The binder covered a largely helical surface of an XRE family transcriptional regulator from Alcaligenes, where exposed leucines, isoleucines and valines lay between charged side chains. Two binder helices, the second and third, rested against it. All structures here were predicted, and every verdict on binding was computed from them rather than measured.

Target sequence: MVEPLSELLRVRITPSQKQNFSEAAALAGITPSEYARRLLTSSDSIQTELEALRYAIELLTEDKRTVLETLLLLREIVPLEKAKKAHQRMSTLGYQPVHLEE

Starting binder: SFEDEALEAVKELKEALRRLKAALKAGDPELFVEEYVNFVNKNEEFLSALRNFANSASTRIEADLIRSFIKQAISIKKEVDELVSEVIKRHSN

This is the structural model for those sequences.
Amino acid sequence: MVEPLSELLRVRITPSQKQNFSEAAALAGITPSEYARRLLTSSDSIQTELEALRYAIELLTEDKRTVLETLLLLREIVPLEKAKKAHQRMSTLGYQPVHLEE
Amino acid sequence: SFEDEALEAVKELKEALRRLKAALKAGDPELFVEEYVNFVNKNEEFLSALRNFANSASTRIEADLIRSFIKQAISIKKEVDELVSEVIKRHSN
């Protein structure tokens, strides 16, 4: 059973504090009230931050398409026979080899 | 510890970046391609180590350390993208 949001806490804050809350809430895709409720629970605040950091780590993972595209762009300066060594290492890393027949 | 593993992995990633810079300076595009593949491998190892650290973390201090590692990863990726662009520019008509 979900406890109702029946209580109100009123706090005076500076205009810049209000702006920062609004911007942070918008970035997180939630209302300023919901953002404030998350901050009032320090355990939830740390868990929310760690979840965001874990997501950021996943976004840093290099897309296999991007790596292959980079190797295609580099192929204009590397003869096909000499590119085979790089393709073997890419296969070891789990990427699909790129055909350099052009 | 996972923190120590991430620290060691970032050192290896920085060495891979240094080797990419050396290949560009030497004007050796074949070496640059080999070092780029090595960089991709080291970056995956670092992100795996960083993921393990982030999954075990529970404190503000640990979160601050993870954020610092993420900033380093972003900076290193930006440098590598610039090096790739420069190699292509120097060796294109």
């Amino acid at each position: 059973m979900v406890e109702p949001l029946s209580e109100l806490l009123r706090v005076r804050i500076t205009p810049s504090q209000k702006q920062n809350f609004s911007e942070a809430a918008a970035l997180a895709g939630i209302t300023p009230s919901e953002y404030a409720r998350r901050l009032l629970t320090s355990s939830d605040s740390i868990q929310t931050e760690l979840e965001a950091l874990r997501y950021a780590i996943e976004l840093l993972t290099e897309d296999k398409r991007t790596v292959l595209e980079t190797l295609l762009l580099l192929r204009e300066i590397v003869p096909l026979e000499k590119a085979k060594k790089a393709h073997q290492r890419m296969s070891t890393l789990g990427y699909q080899p790129v055909h350099l027949e052009e | 510890s996972f923190e120590d593993e991430a620290l060691e992995a970032v050192k290896e990633l920085k060495e891979a970046l240094r080797r990419l810079k050396a290949a560009l300076k030497a004007g050796d595009p074949e070496l640059f391609v080999e070092e780029y593949v090595n960089f991709v491998n080291k970056n995956e190892e670092f992100l795996s180590a960083l993921r393990n650290f982030a999954n075990s973390a529970s404190t503000r201090i640990e979160a601050d350390l993870i954020r610092s590692f993420i900033k380093q990863a972003i900076s290193i990726k930006k440098e590598v993208d610039e090096l790739v662009s420069e190699v292509i520019k120097r060796h294109s008509n």

Each candidate carried substitutions in the binder and was compared with the baseline, the best design up to that point.

## Candidate 1

Y36F and N41S, both in helix 2, left predicted binding unchanged. Phenylalanine kept tyrosine's contact with target T70 and exchanged target L71 for V67 and L74, while serine still touched target L93. The tyrosine hydroxyl therefore seemed dispensable. The starting design remained the baseline.

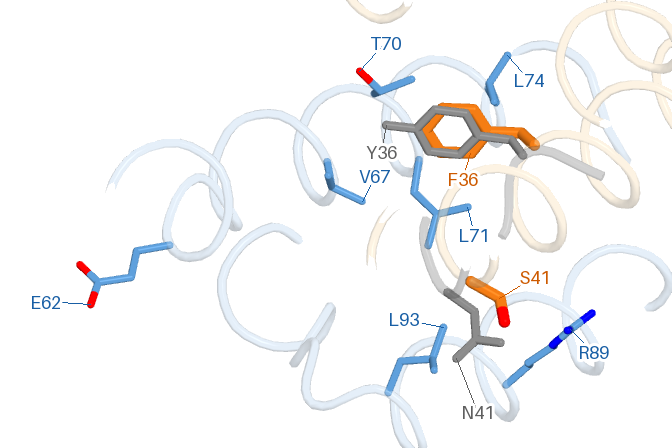
Y36F and N41S near target V67, T70, L74 and L93, with old side chains gray, new ones orange and target residues blue. In every panel, a dashed line is a polar contact in that particular model; the text counts only contacts that most of the models share.

## Candidate 2

With V33L in helix 2 and V87I in helix 3, predicted binding was stronger. Leucine retained valine's contacts with target L74 and V78 and also reached A86. Position 87 went from resting against target L74 to grazing L74 and I77. Fuller hydrophobic packing at 33 was a plausible cause, though neither substitution was tested alone. Both entered the baseline.

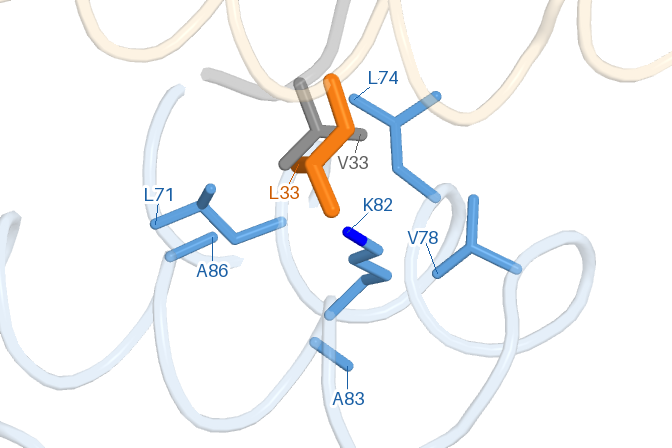
V33L among target L74, V78 and A86.

## Candidate 3

L50M and I66N greatly reduced predicted binding. Binder position 50 still met target I57, and position 66 still met target L53, so the contacts explained little. A polar asparagine probably made a poor partner for leucine, and flexible methionine may have added a cost. The pair was discarded.

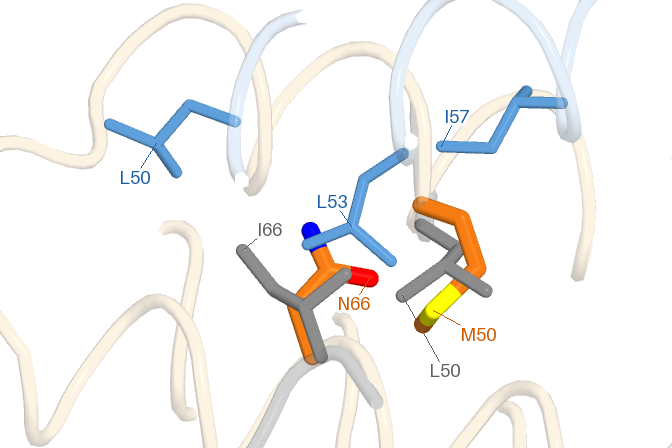
I66N and L50M beside target L53 and I57.

## Candidate 4

Predicted binding was much weaker with Y36H and K77Y. Histidine formed a hydrogen bond to target T70 but gave up tyrosine's packing against L71 and L74. In helix 3, the new tyrosine met target L60, while lysine's salt bridge to target D63 vanished. Either loss could have outweighed the gains, and the baseline stood.

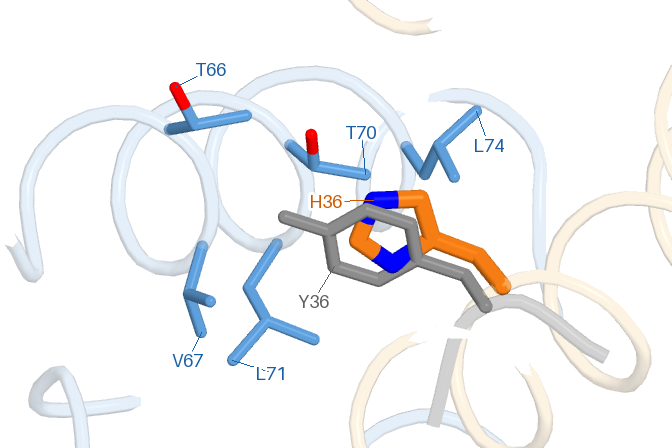
Y36H near target T70, L71 and L74.

## Candidate 5

E44S and S85I made no appreciable difference to predicted binding. In helix 2, glutamate had formed a salt bridge with target K64 and a hydrogen bond with Y95; serine had no lasting partner. Position 85 made no stable contact before or after. The glutamate's interactions apparently contributed little overall, and neither substitution was kept.

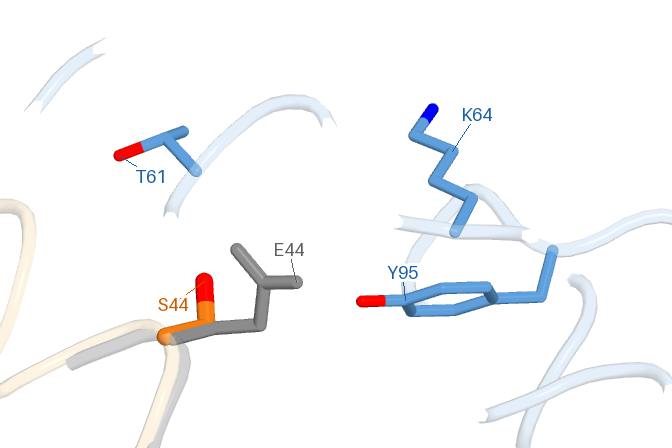
E44S near target K64 and Y95.

## Candidate 6

Y36R together with D81G weakened predicted binding. Arginine still lay against target L71 and L74 and gained a salt bridge to E62, but lost T70. Glycine removed a slight contact with target T66. A charge among leucines may have been costly, as may a flexible glycine within helix 3. Both were dropped.

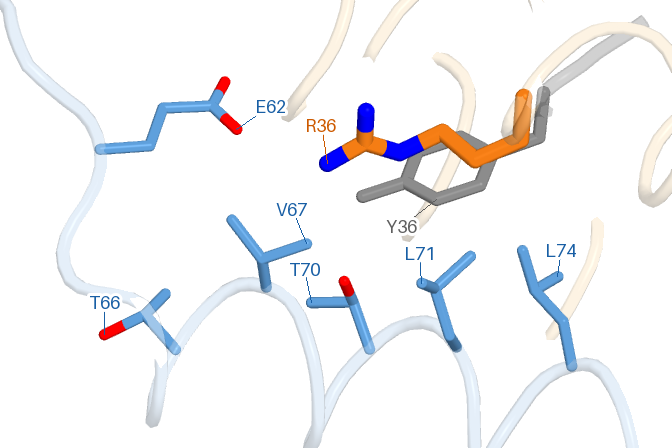
Y36R with target E62, T70, L71 and L74.

## Candidate 7

Predicted binding held steady with T59S and I87L. Position 59, in the loop between the contacting helices, only brushed target I46 with either side chain. Leucine at 87 settled against target I77, where isoleucine had grazed L74 and I77. These conservative exchanges seemed tolerated but were not carried forward.

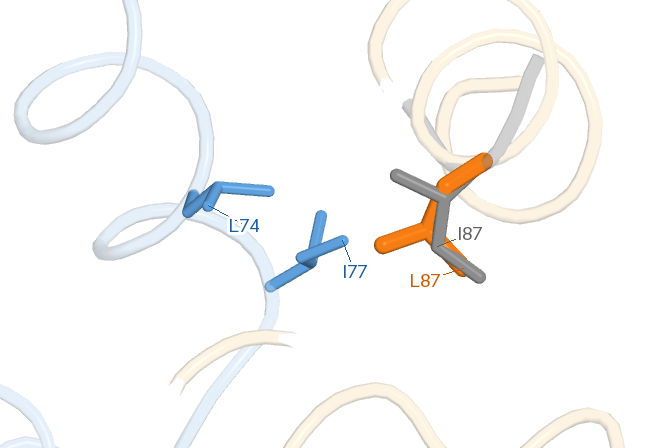
I87L beside target L74 and I77.

## Candidate 8

L33D and R67L left predicted binding far weaker. Aspartate lost all of leucine's packing against target L74, V78 and A86. Leucine at 67 kept target L53 but could not reproduce arginine's salt bridge to E49. The binder shifted, and its P29 and E30 lost contacts too. A carboxylate facing a hydrophobic patch was a likely cause, and the pair was rejected.

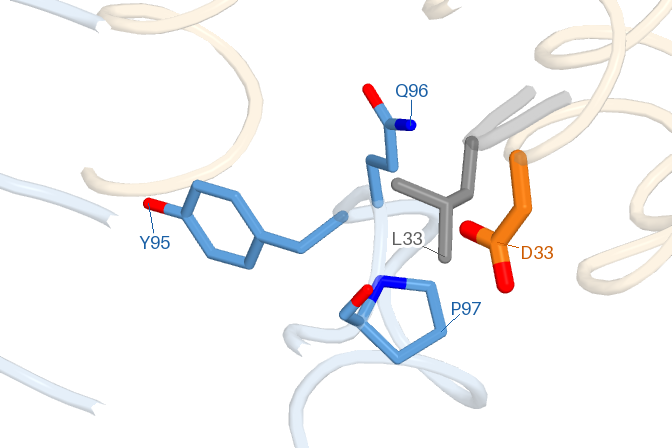
L33D with target Y95, Q96 and P97, the old binder laid onto the new pose.

## Candidate 9

N41E and I88V improved predicted binding. Glutamate preserved asparagine's contact with target L93 and added a salt bridge to R89. Near the end of helix 3, valine kept target L73 but no longer reached L74 or I77. The new charge pair offered the readier explanation, although its effect was not isolated. This candidate became the baseline.

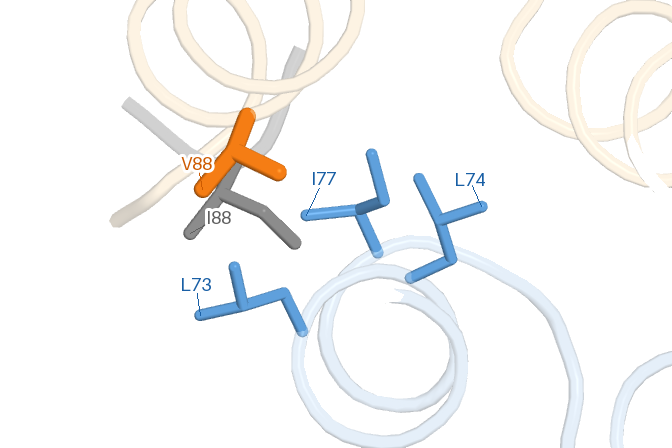
I88V next to target L73, L74 and I77.

## Candidate 10

N55S and S58A left predicted binding where it was. Position 55, at the end of helix 2, skimmed target R54 before and after, and loop position 58 likewise skimmed target I46 and L50. Such marginal contacts probably offered little to gain or lose. The baseline was retained.

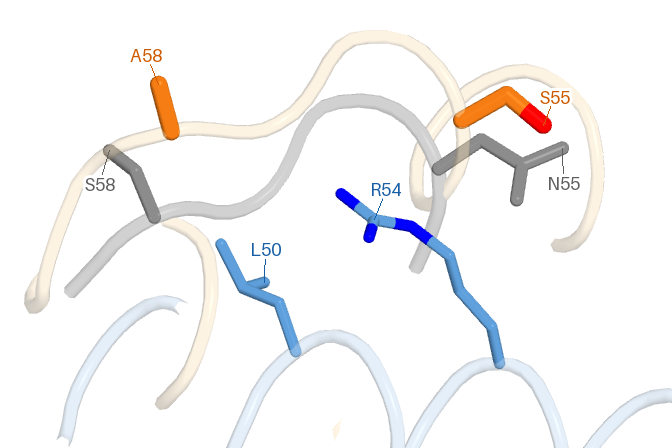
S58A and N55S near target L50 and R54.

## Candidate 11

Predicted binding was reduced by F32L and L50V, both in helix 2. Position 32 still touched target L74, and position 50 still touched target I57. The smaller side chains may have filled their spaces less well, but the unchanged partners could not settle this. Neither was adopted.

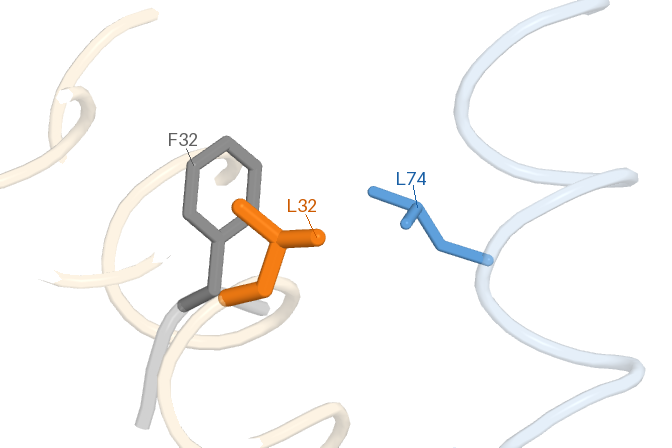
F32L against target L74.

## Candidate 12

E30L and A63F gave weaker predicted binding. Leucine kept target K82 but lost glutamate's contacts with V78 and P79. In helix 3, alanine had touched target L50, whereas phenylalanine also met I46, E49 and L53. Binder R60 meanwhile lost target I46, suggesting that the ring crowded its neighbor. Despite the broader contact at 63, the pair was set aside.

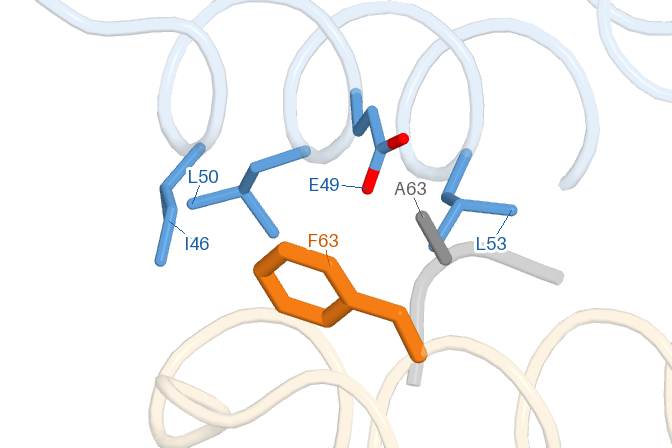
A63F among target I46, E49, L50 and L53.

## Candidate 13

With F32M and R60K, predicted binding fell sharply. Methionine only grazed target L74, where phenylalanine had packed. At the start of helix 3, lysine preserved arginine's contact with target I46 and its salt bridge to E49. That made the missing ring the more visible suspect, though the contacts hardly explained so large a drop. The baseline stayed.

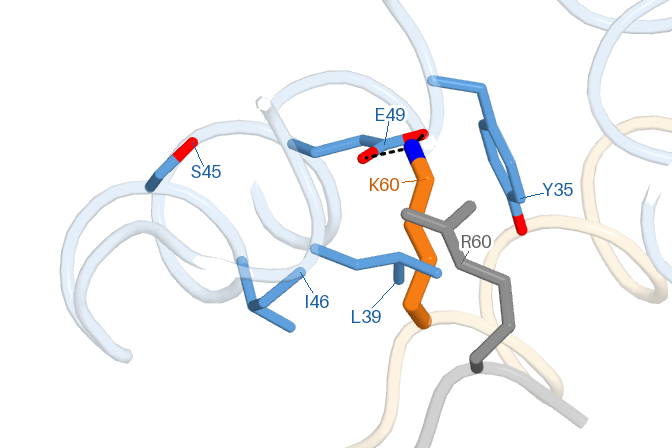
R60K near target I46 and E49.

## Candidate 14

E44Q and V84A strengthened predicted binding. Glutamate had engaged target Y95; glutamine instead lay against target L93 and hydrogen-bonded to its backbone. Unlike a carboxylate, its amide could donate a hydrogen to a backbone carbonyl. In helix 3, alanine merely brushed target T70, against which valine had packed, and binder Y36 and V40 gained target V67 and L93, respectively. Either substitution might have helped the helices settle, and both joined the baseline.

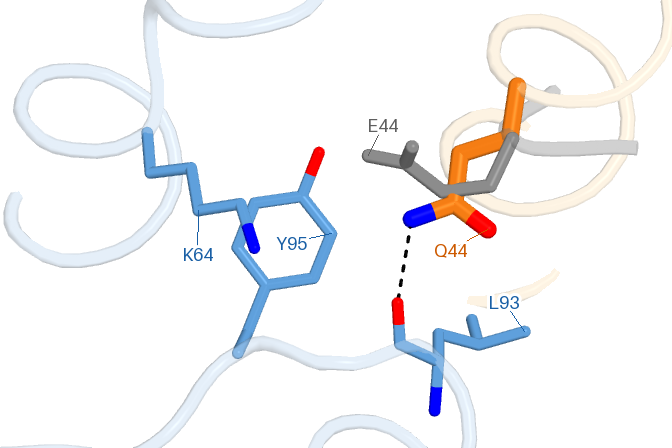
E44Q with target K64, L93 and Y95.

## Candidate 15

Predicted binding was greatly reduced with L47T and V88D. In helix 2, threonine met target T61 instead of leucine's partner, target L60. Aspartate at 88 kept target L73 but lost L74. Both substitutions put polar groups where hydrophobic side chains had met leucines, so either could have been responsible. They were discarded.

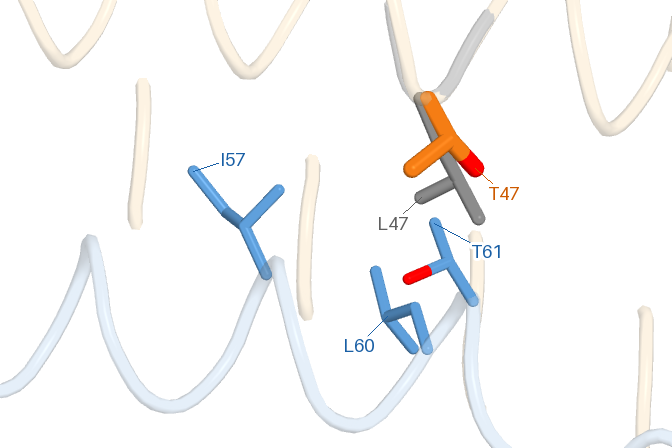
L47T near target L60 and T61, with the old binder laid onto the new pose.

## Candidate 16

L65F and R67E, both in helix 3, left predicted binding essentially unchanged. Position 65 had no consistent target partner either way. Glutamate at 67 still touched target L53, but replaced the salt bridge to E49 with a like-charge approach. That bridge thus seemed expendable, pointing to L33D as the likelier problem in candidate 8. The baseline was kept.

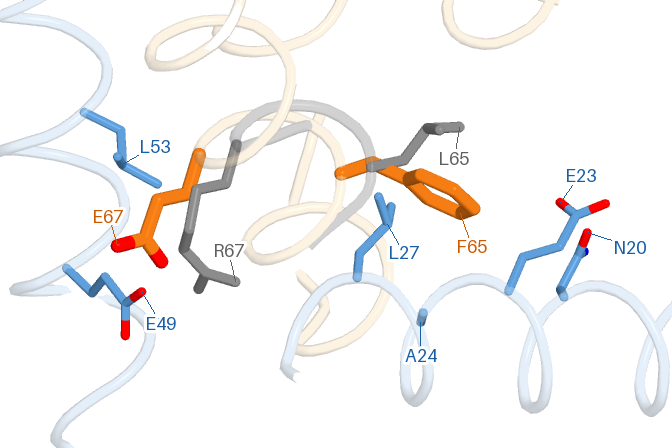
R67E and L65F, with target E49 and L53 among the residues drawn.

## Candidate 17

Predicted binding stayed level with S58L and V88F. Leucine in the loop only skimmed target I46 and L50, much as serine had. Phenylalanine kept target L73 and traded L74 for I77. Position 88 apparently had room for a ring without profiting from it, and neither substitution was retained.

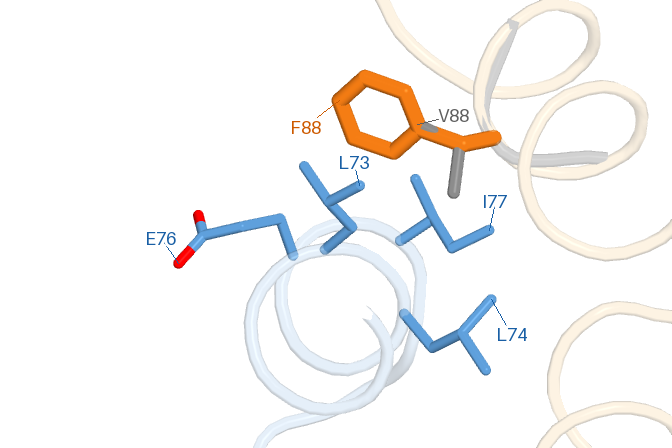
V88F beside target L73, L74 and I77.

## Candidate 18

F32M and R60Y produced much weaker predicted binding. Methionine still met target L74. Tyrosine kept target I46 and lost the E49 salt bridge, gaining hydrogen bonds to target S45 and the backbone of S42 and I46. F32M had now accompanied a large drop twice, with very different residues at 60, which cast suspicion on it without isolating it. The pair was rejected.

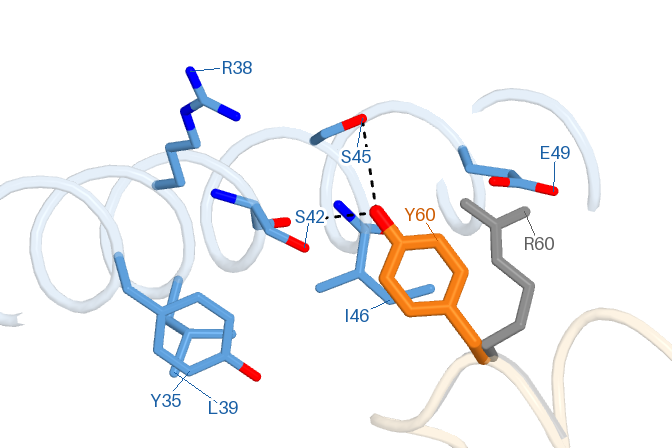
R60Y near target S42, S45, I46 and E49.

## Candidate 19

R60Q and V88A left predicted binding unchanged. Glutamine replaced arginine's salt bridge with a hydrogen bond to target E49 and lost I46, while alanine kept target L73 but not L74. Arginine at 60 therefore appeared inessential, strengthening the case against F32M. The baseline remained in place.

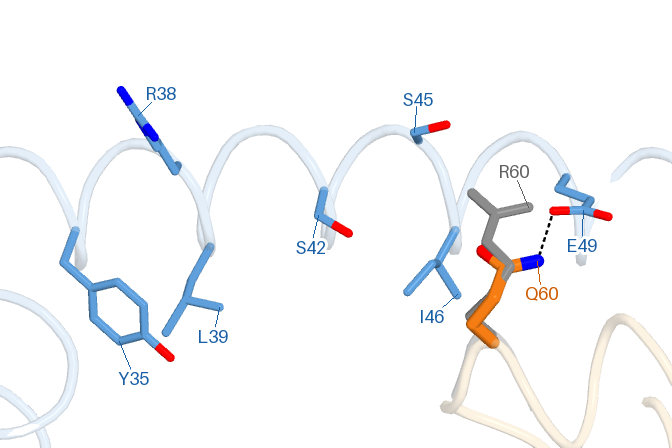
R60Q near target I46 and E49.

## What the predictions favored

The best design was candidate 14, carrying V33L, N41E, E44Q, V84A, V87I and I88V. Its modelled interface was confident, and its predicted binding was far stronger than that of the starting binder.

Final binder: SFEDEALEAVKELKEALRRLKAALKAGDPELFLEEYVNFVEKNQEFLSALRNFANSASTRIEADLIRSFIKQAISIKKEVDELASEIVKRHSN

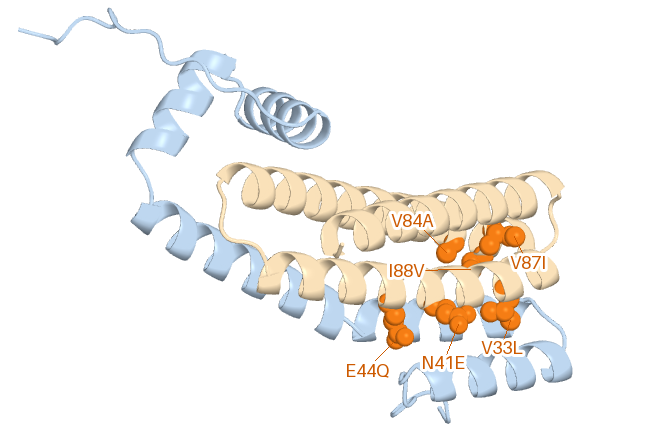
The final complex, with the target pale blue, the binder pale orange and side chains that differ from the start as orange spheres.

Because substitutions came in pairs, preferences at single positions remained inferences. Above all, the predictions favored hydrophobic cover for the target's exposed nonpolar residues. Around target T70, L74 and V78, that meant phenylalanine at binder position 32, leucine at 33, and tyrosine or phenylalanine at 36. Along target L53, I57 and L60, it meant keeping binder L47, L50 and I66. Binder V37 and V40 covered target M90 throughout the final interface's neighboring patch, though neither was varied.

Polar side chains were favored beside that patch, with binder E41 facing target R89 and binder Q44 reaching the backbone of target L93. Small alanine suited binder position 84, while 87 accepted isoleucine or leucine and 88 accepted nonpolar residues from alanine to phenylalanine. The salt bridges from binder R60 and R67 to target E49 each appeared replaceable.

The predictions argued against charged or polar replacements at binder positions 33, 36, 47, 66 and 88, against giving up the ring at 32, and, more tentatively, against bulk at 63. On this surface, a new hydrogen bond or salt bridge looked worth having chiefly when the hydrophobic packing around it survived.